Engineer: The target is an N-acetyltransferase from Bacilli, possibly just one domain of it: MEFKFVELGGDAFAFRYDENGKMLAEITWTILGDVMVMDHTYVSPDLRGQGVAKKILDRAADYAREQDLKMEPVCSYVVTAFERYKEYEDVKV

The starting binder is a nanobody: QVQLVESGGGLVQAGGSLRLSCAASGSKYLEISKGWYRQAPGKQRELVAAIAGNEANYYADSVKGRFTLSRDNAKNTVYLQMNSLKPEDTAVYYCNVNTQNIYWGQGTQVTVSS

Modelled complex:
Amino acid sequence: MEFKFVELGGDAFAFRYDENGKMLAEITWTILGDVMVMDHTYVSPDLRGQGVAKKILDRAADYAREQDLKMEPVCSYVVTAFERYKEYEDVKV
Amino acid sequence: QVQLVESGGGLVQAGGSLRLSCAASGSKYLEISKGWYRQAPGKQRELVAAIAGNEANYYADSVKGRFTLSRDNAKNTVYLQMNSLKPEDTAVYYCNVNTQNIYWGQGTQVTVSS
Repeated sequence: MEFKFVELGGDAFAFRYDENGKMLAEITWTILGDVMVMDHTYVSPDLRGQGVAKKILDRAADYAREQDLKMEPVCSYVVTAFERYKEYEDVKV
Repeated sequence: QVQLVESGGGLVQAGGSLRLSCAASGSKYLEISKGWYRQAPGKQRELVAAIAGNEANYYADSVKGRFTLSRDNAKNTVYLQMNSLKPEDTAVYYCNVNTQNIYWGQGTQVTVSS
């Protein structure tokens, strides 16, 4: 599963998964200095049971590591994931 | 939703100091990252300083060493201490969070006379 980097305009960005021209998953953020403000996560019910929310968050975390950015959990999925998993400590604000 | 109110602006001589306050209120997002922005007449709004957690994580080059950003989470307030002010710092200063659905307030005017 490959997530495409998308510029949403202004200082807003996303990773998206599309299938047959239909967006089935995304994670979005805005930039504030060197912080990615993680404000939205969406996964289509059609992708249920495949761990897509964790996979797309992992892609965003790899992007943060590549760009030397930190991630602030704002949307509920990222908040819960950062509480649950230790592997995000290096990118957590 | 969070509400942010800027205060502490005014008229000051070059070389002087001001402290701006950004008071947050509402039901959530009180402790998330905040930025101070400024907009001079005829210019685009620019990020001046940002704080994540309890430490500033960004200063614009034009203000490094002169401006200090801090927060008091007990008061839900972020402060911008502005020292060694220059006429070029004249602008309306805004405090904001940076999510996709934010609104800008009225700001607080800072005027630095030579």

Where do they meet?

Analyst: On a patch of target strands and loops with both hydrophobic and acidic side chains. Binder L47, A50 and N98 rest against target L32, while binder Y29, A52 and Y58 cover target V74, V93 and G33, respectively. Binder S33, N57, N98 and Q100 hydrogen-bond to target E72, D34, D11 and D39, in that order. Numbering is sequential along each chain and follows no antibody scheme. Every structure and outcome here comes from computation, with nothing measured by experiment.

Engineer: Do S33A and T99R together compromise the binder's recognition of the target?

Analyst: Yes, predicted recognition suffers. Binder S33 in CDR1 hydrogen-bonds to target E72, and T99 in CDR3 lies against target D39. Alanine removes a hydroxyl, and arginine adds bulk along with its charge. The mutant has no reliable pose, so neither swap can be singled out.

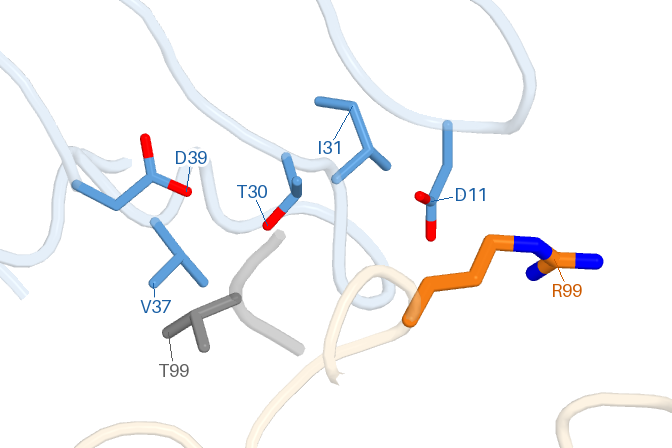
T99R overlaid on the earlier pose near target D11, V37 and D39, with the old side chain gray, the new one orange and target residues blue. Here and below, any dashes link polar atoms that lie close in one sampled model; the discussion ignores those that don't recur across predictions.

Engineer: Back on the starting design, are G53L, A56Y and Y58N worth making?

Analyst: Probably not; binding is predicted to fall. All three lie in CDR2, where G53 grazes target V93, A56 has no consistent partner and Y58 covers target G33. Losing that ring or crowding position 53 could hurt, but the mutant's placement is too uncertain to tell.

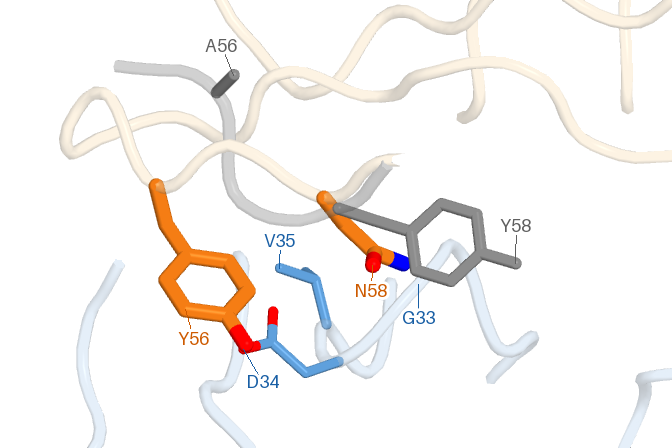
A56Y and Y58N overlaid on the earlier pose beside target G33, D34 and V35.

Engineer: What would you expect from I32H, N57R and Y58N?

Analyst: Weaker binding, likely. Binder I32 only brushes target E72, but the other swaps replace N57, which hydrogen-bonds to target D34, and again the ring over target G33. Arginine might seem to suit an aspartate, yet no dependable pose emerges. The starting design stays ahead.

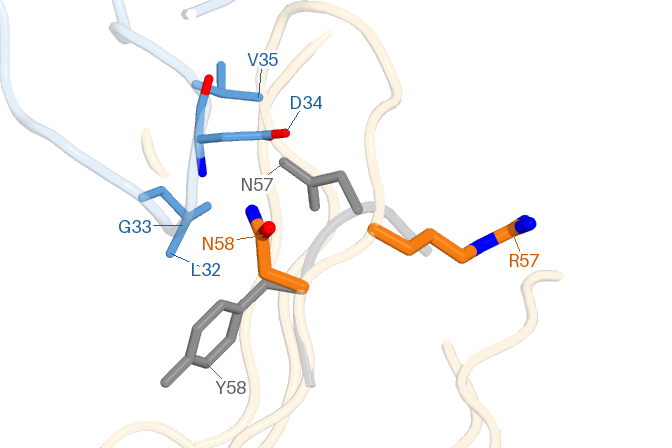
N57R and Y58N overlaid on the earlier pose near target L32, G33 and D34.

Engineer: True or false: N98R would boost the binder's affinity.

Analyst: True, predicted affinity goes up. In CDR3, N98 hydrogen-bonds to target D11, T30 and the I31 backbone, and touches L32. Arginine turns the D11 link into a salt bridge, bonds to T30 and lies against both L32 and V37. A long, partly hydrophobic side chain with a positive tip seems well matched to this spot.

Elsewhere, binder Y37 gains contact with target L32, and binder Q100 gives up its bonds to target T28 and D39 while settling against V74. This mutant becomes the best design so far.

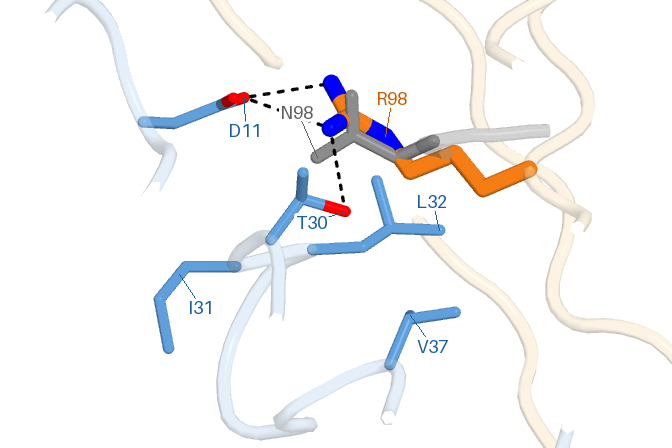
N98R among target D11, T30, I31, L32 and V37.

Engineer: Do S33A, K34V and Q100R, added to that, improve or spoil binding?

Analyst: They are predicted to improve it, and all three carry forward. Binder position 33 trades its hydrogen bonds to target E72 for a light touch on L32 and V37. Binder position 34 skims target L32 before and after, and R100 only grazes target D39 and V74, where Q100 sits more firmly on V74. These contacts don't explain the gain. S33A is evidently tolerable here, which casts some suspicion on T99R in the first mutant.

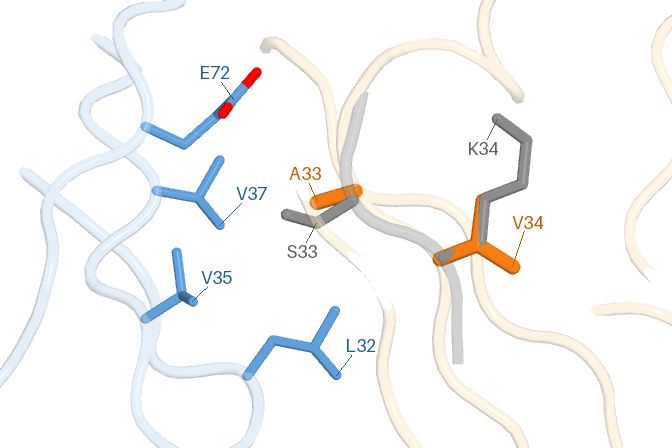
S33A and K34V near target L32, V35, V37 and E72.

Engineer: Do G35Y and N57D compromise recognition?

Analyst: Yes, severely in the prediction, which yields no trustworthy pose. Binder G35 in CDR1 sits just off target L32, where a ring may not fit. Binder N57 now rests on target V35, and aspartate would put a negative charge near target D34. Either could be responsible.

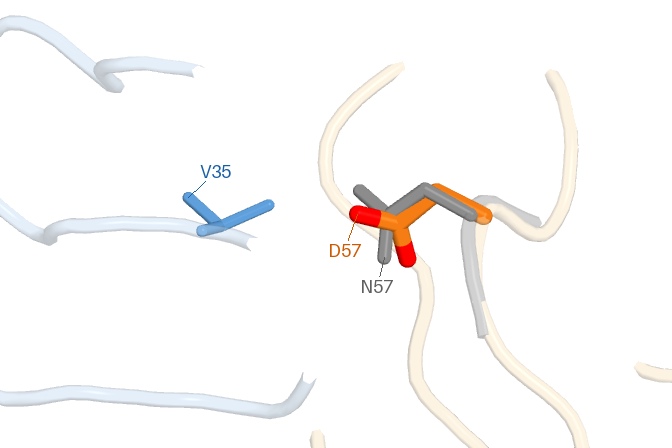
N57D overlaid on the earlier pose next to target V35.

Engineer: I'm thinking about A52M, G53W and R100N. Worth it?

Analyst: Probably not; a steep fall in binding is predicted. Binder A52 fits against target V35 and V93, G53 lies close to target E72 and V93, and R100 has only faint contacts. Two large side chains may overfill that stretch of CDR2, though the mutant has no settled pose to confirm it.

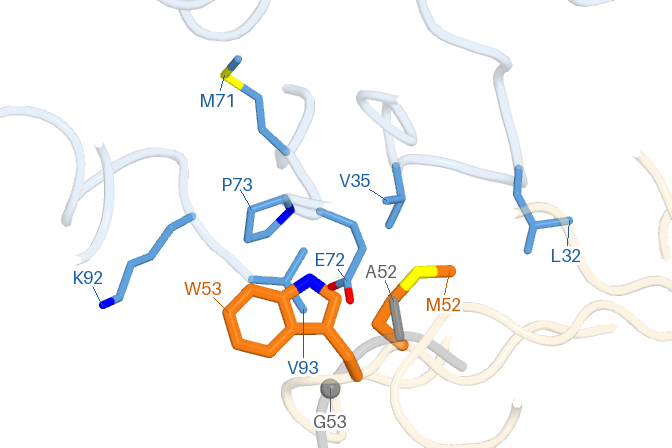
A52M and G53W overlaid on the earlier pose near target V35, E72 and V93.

Engineer: What would you expect from I32P with G35S?

Analyst: Much weaker predicted binding, with no clear docking position. Binder I32 leans on target E72 in the best design so far, and G35 borders target L32. Proline could distort CDR1, and even serine may be too much at position 35.

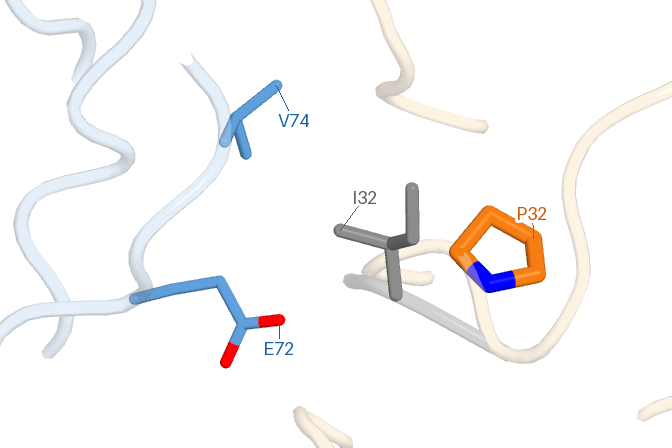
I32P overlaid on the earlier pose beside target E72 and V74.

Engineer: True or false: R98T would raise affinity.

Analyst: False; predicted affinity drops sharply. In the best design so far, R98 pairs with target D11, hydrogen-bonds to T30 and the I31 backbone, and lies across L32 and V37. Threonine is short and neutral, so it presumably cannot span that set. This swap alone leaves the pose unresolved.

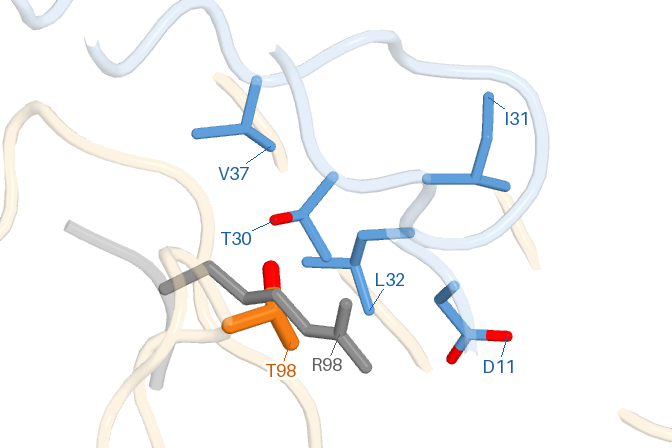
R98T with target D11, T30, I31, L32 and V37.

Engineer: Do I32Y and R100H tend to help or hurt?

Analyst: They are predicted to help. Binder position 32 shifts from target E72 to V74, and H100 sits against that same valine, which R100 only grazes. Two rings around a hydrophobic side chain plausibly bury it better, though their shares can't be separated. Both join the best design so far.

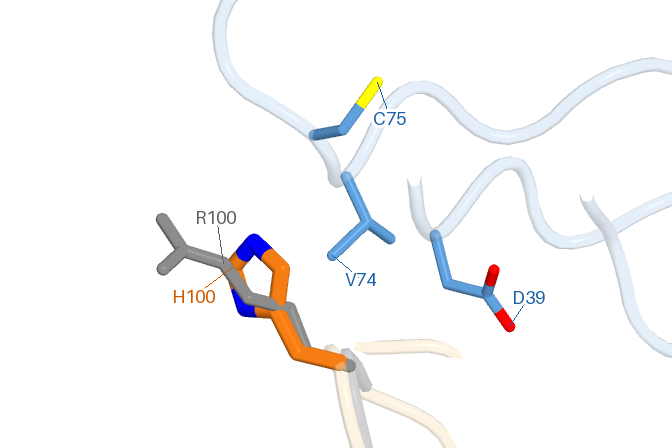
R100H near target D39, V74 and C75.

Engineer: Do Y32R and G53V compromise recognition?

Analyst: Yes, computed recognition declines. Binder R32 leaves target V74 and only brushes E72, forming no salt bridge. Binder V53 does gain contact with target V93, but the pair still comes out behind. The lost cover on V74 is a plausible cause.

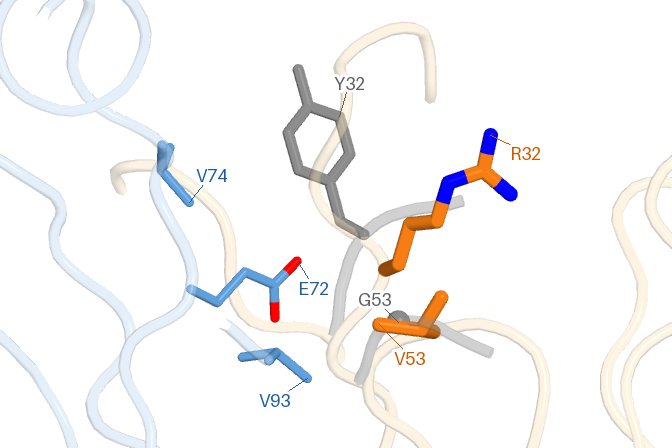
Y32R and G53V near target E72, V74 and V93.

Engineer: Would G53T, Y58E and T99A be worth making?

Analyst: Probably not; predicted binding falls a long way, and the pose becomes uncertain. Binder G53 and T99 touch the target only lightly, while Y58 covers target G33. Glutamate removes that ring and brings a negative charge near target D34, but any of the three could contribute.

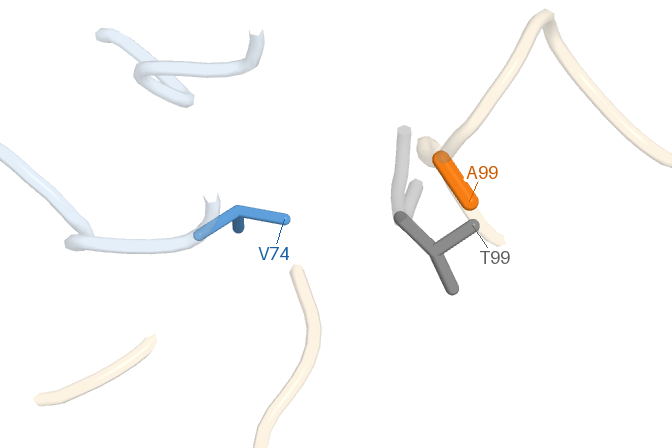
T99A overlaid on the earlier pose beside target V74.

Engineer: What would you expect from T99I alone?

Analyst: Weaker binding, likely. Threonine and isoleucine both skim target V37, D39 and V74, so the contacts don't account for the drop. The extra hydrophobic bulk gains no visible packing, and the binder keeps T99.

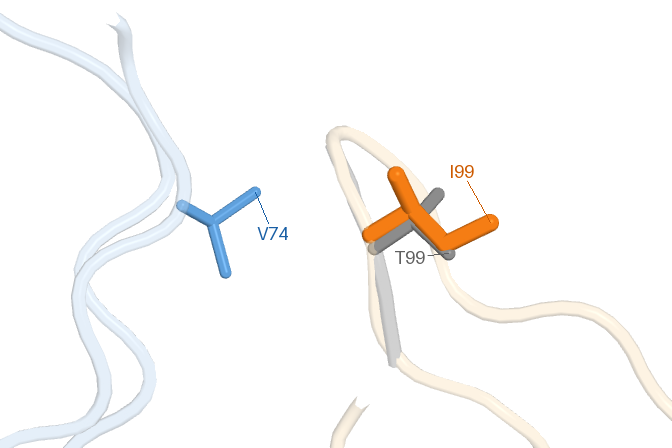
T99I next to target V74.

Engineer: True or false: Y58Q with R98K would boost affinity.

Analyst: False; modelled affinity goes far down. Binder Q58 stays on target G33 and adds a hydrogen bond to the D34 backbone. Binder K98 keeps the salt bridge to target D11 and lies along I31, L32 and V37, but loses arginine's hydrogen bonds to T30 and the I31 backbone. That suggests charge alone is insufficient, although losing the tyrosine ring may also count.

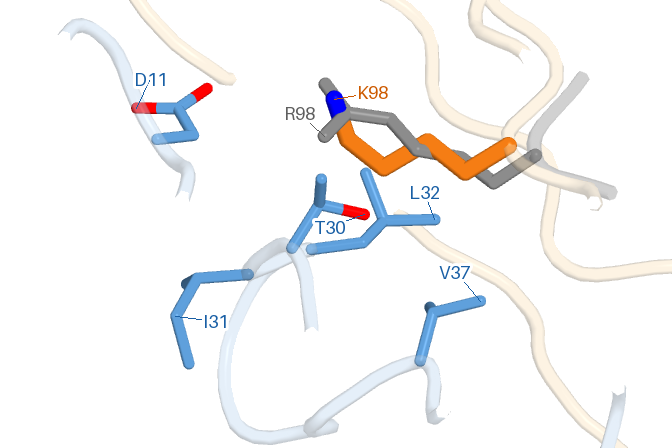
R98K among target D11, T30, I31, L32 and V37.

Engineer: Do N96D and R98H improve or spoil binding?

Analyst: They are predicted to spoil it badly, leaving no credible pose. Binder N96 sits at the edge of target L32, an unpromising place for a charge. Histidine is shorter than R98 and mostly neutral, so it probably cannot sustain the salt bridge to target D11.

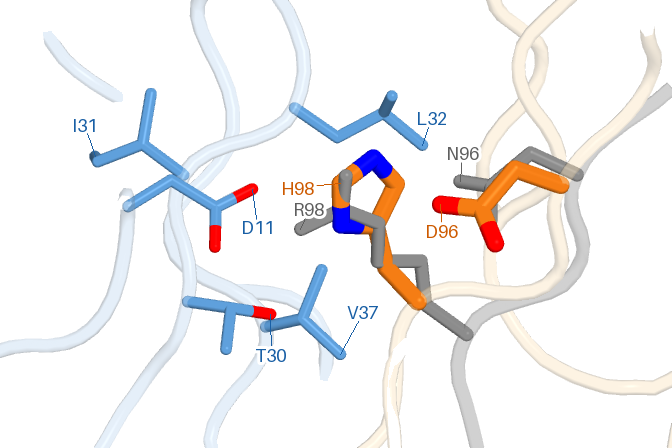
R98H and N96D near target D11, T30, L32 and V37.

Engineer: Do A56Y and I102Q compromise recognition?

Analyst: No, predicted recognition improves. Where A56 has no regular partner, Y56 hydrogen-bonds to target D34 and lies against D34, V35, K70 and V93. Tyrosine suits such a mixed surface, offering both a broad ring and a hydroxyl. In CDR3, I102 only grazes target D11 and T30, whereas Q102 hydrogen-bonds to D11. The backbone of binder G53 also gains a bond to target E72.

Both swaps carry forward and share the credit. A56Y also appears in the second mutant, so its companions or the earlier background may explain that loss.

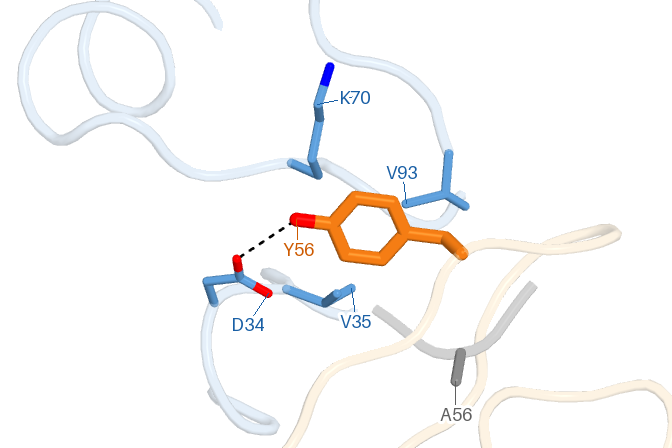
A56Y beside target D34, V35, K70 and V93, with the old binder overlaid on the new pose.

Engineer: How about G35V with G53T? Worth it?

Analyst: Probably not; a large loss of binding is predicted, with no stable placement. Branched side chains replace two binder glycines, one beside target L32 and one now bonded through its backbone to target E72. Crowding or a changed backbone shape could be at work at either.

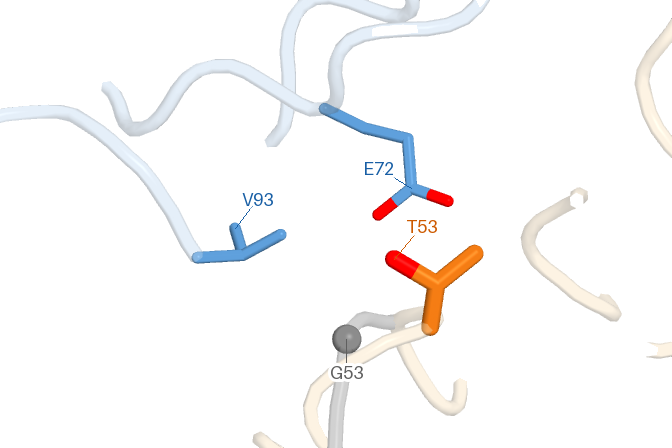
G53T overlaid on the earlier pose near target E72 and V93.

Engineer: What would you expect from R98L?

Analyst: Far weaker binding, likely, and the pose is no longer well defined. Leucine could in principle cover target L32 and V37, but it cannot make arginine's side-chain bonds or pair with target D11. Hydrophobic contact alone appears inadequate here.

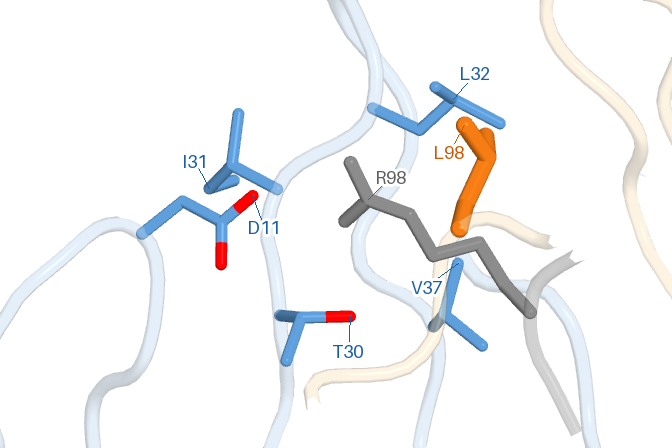
R98L overlaid on the earlier pose among target D11, T30, I31, L32 and V37.

Engineer: True or false: G53T with R98K would raise affinity.

Analyst: False; predicted affinity falls steeply, without a convincing pose. The swaps replace the glycine bonded to target E72 and the arginine linking target D11, T30 and I31. Lysine again accompanies a large loss, though it never appears as a lone swap.

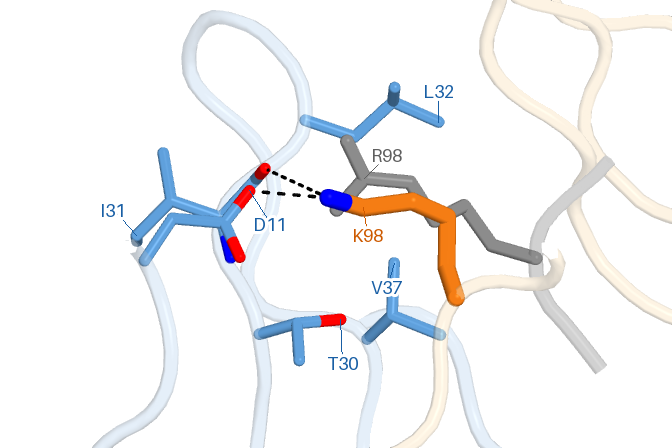
R98K with target D11, T30, I31, L32 and V37.

Engineer: Which design comes out best overall?

Analyst: The one with I32Y, S33A, K34V, A56Y, N98R, Q100H and I102Q relative to the start. It is predicted to bind far better, with a confidently modelled interface: QVQLVESGGGLVQAGGSLRLSCAASGSKYLEYAVGWYRQAPGKQRELVAAIAGNEYNYYADSVKGRFTLSRDNAKNTVYLQMNSLKPEDTAVYYCNVRTHNQYWGQGTQVTVSS

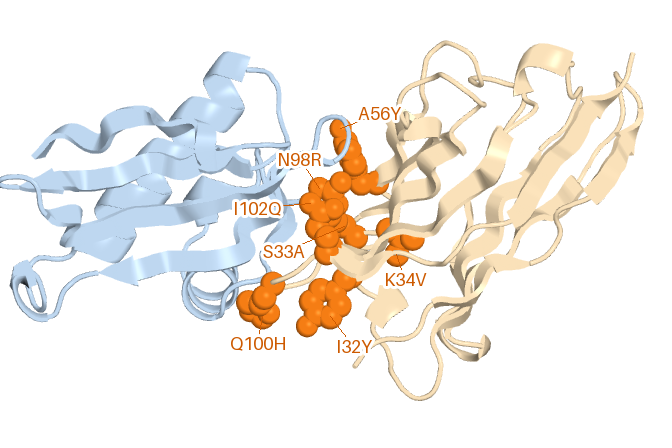
The final complex, with the target pale blue, the binder pale orange and side chains that differ from the start as orange spheres.

Engineer: So what does this target want from a binder?

Analyst: Most clearly, the predictions favor arginine at binder position 98, pairing with target D11, hydrogen-bonding to T30 and I31, and covering L32 and V37. Binder Y37, L47 and A50 add hydrophobic contact around target L32.

With less certainty, since the swaps come in groups, they favor rings at binder positions 32 and 100 against target V74, tyrosine at 56 over target D34, V35, K70 and V93, and glutamine at 102 for target D11. They also favor keeping binder Y58 on target G33, a small A52 against target V35 and V93, and G53 beside target E72.

The clearest things to avoid are threonine or leucine at binder position 98 and isoleucine at 99. Every mutant that replaces R98 or Y58, enlarges G35 or G53, or adds an acidic side chain near this already acidic site is also predicted to bind worse, though most of those carry several swaps at once.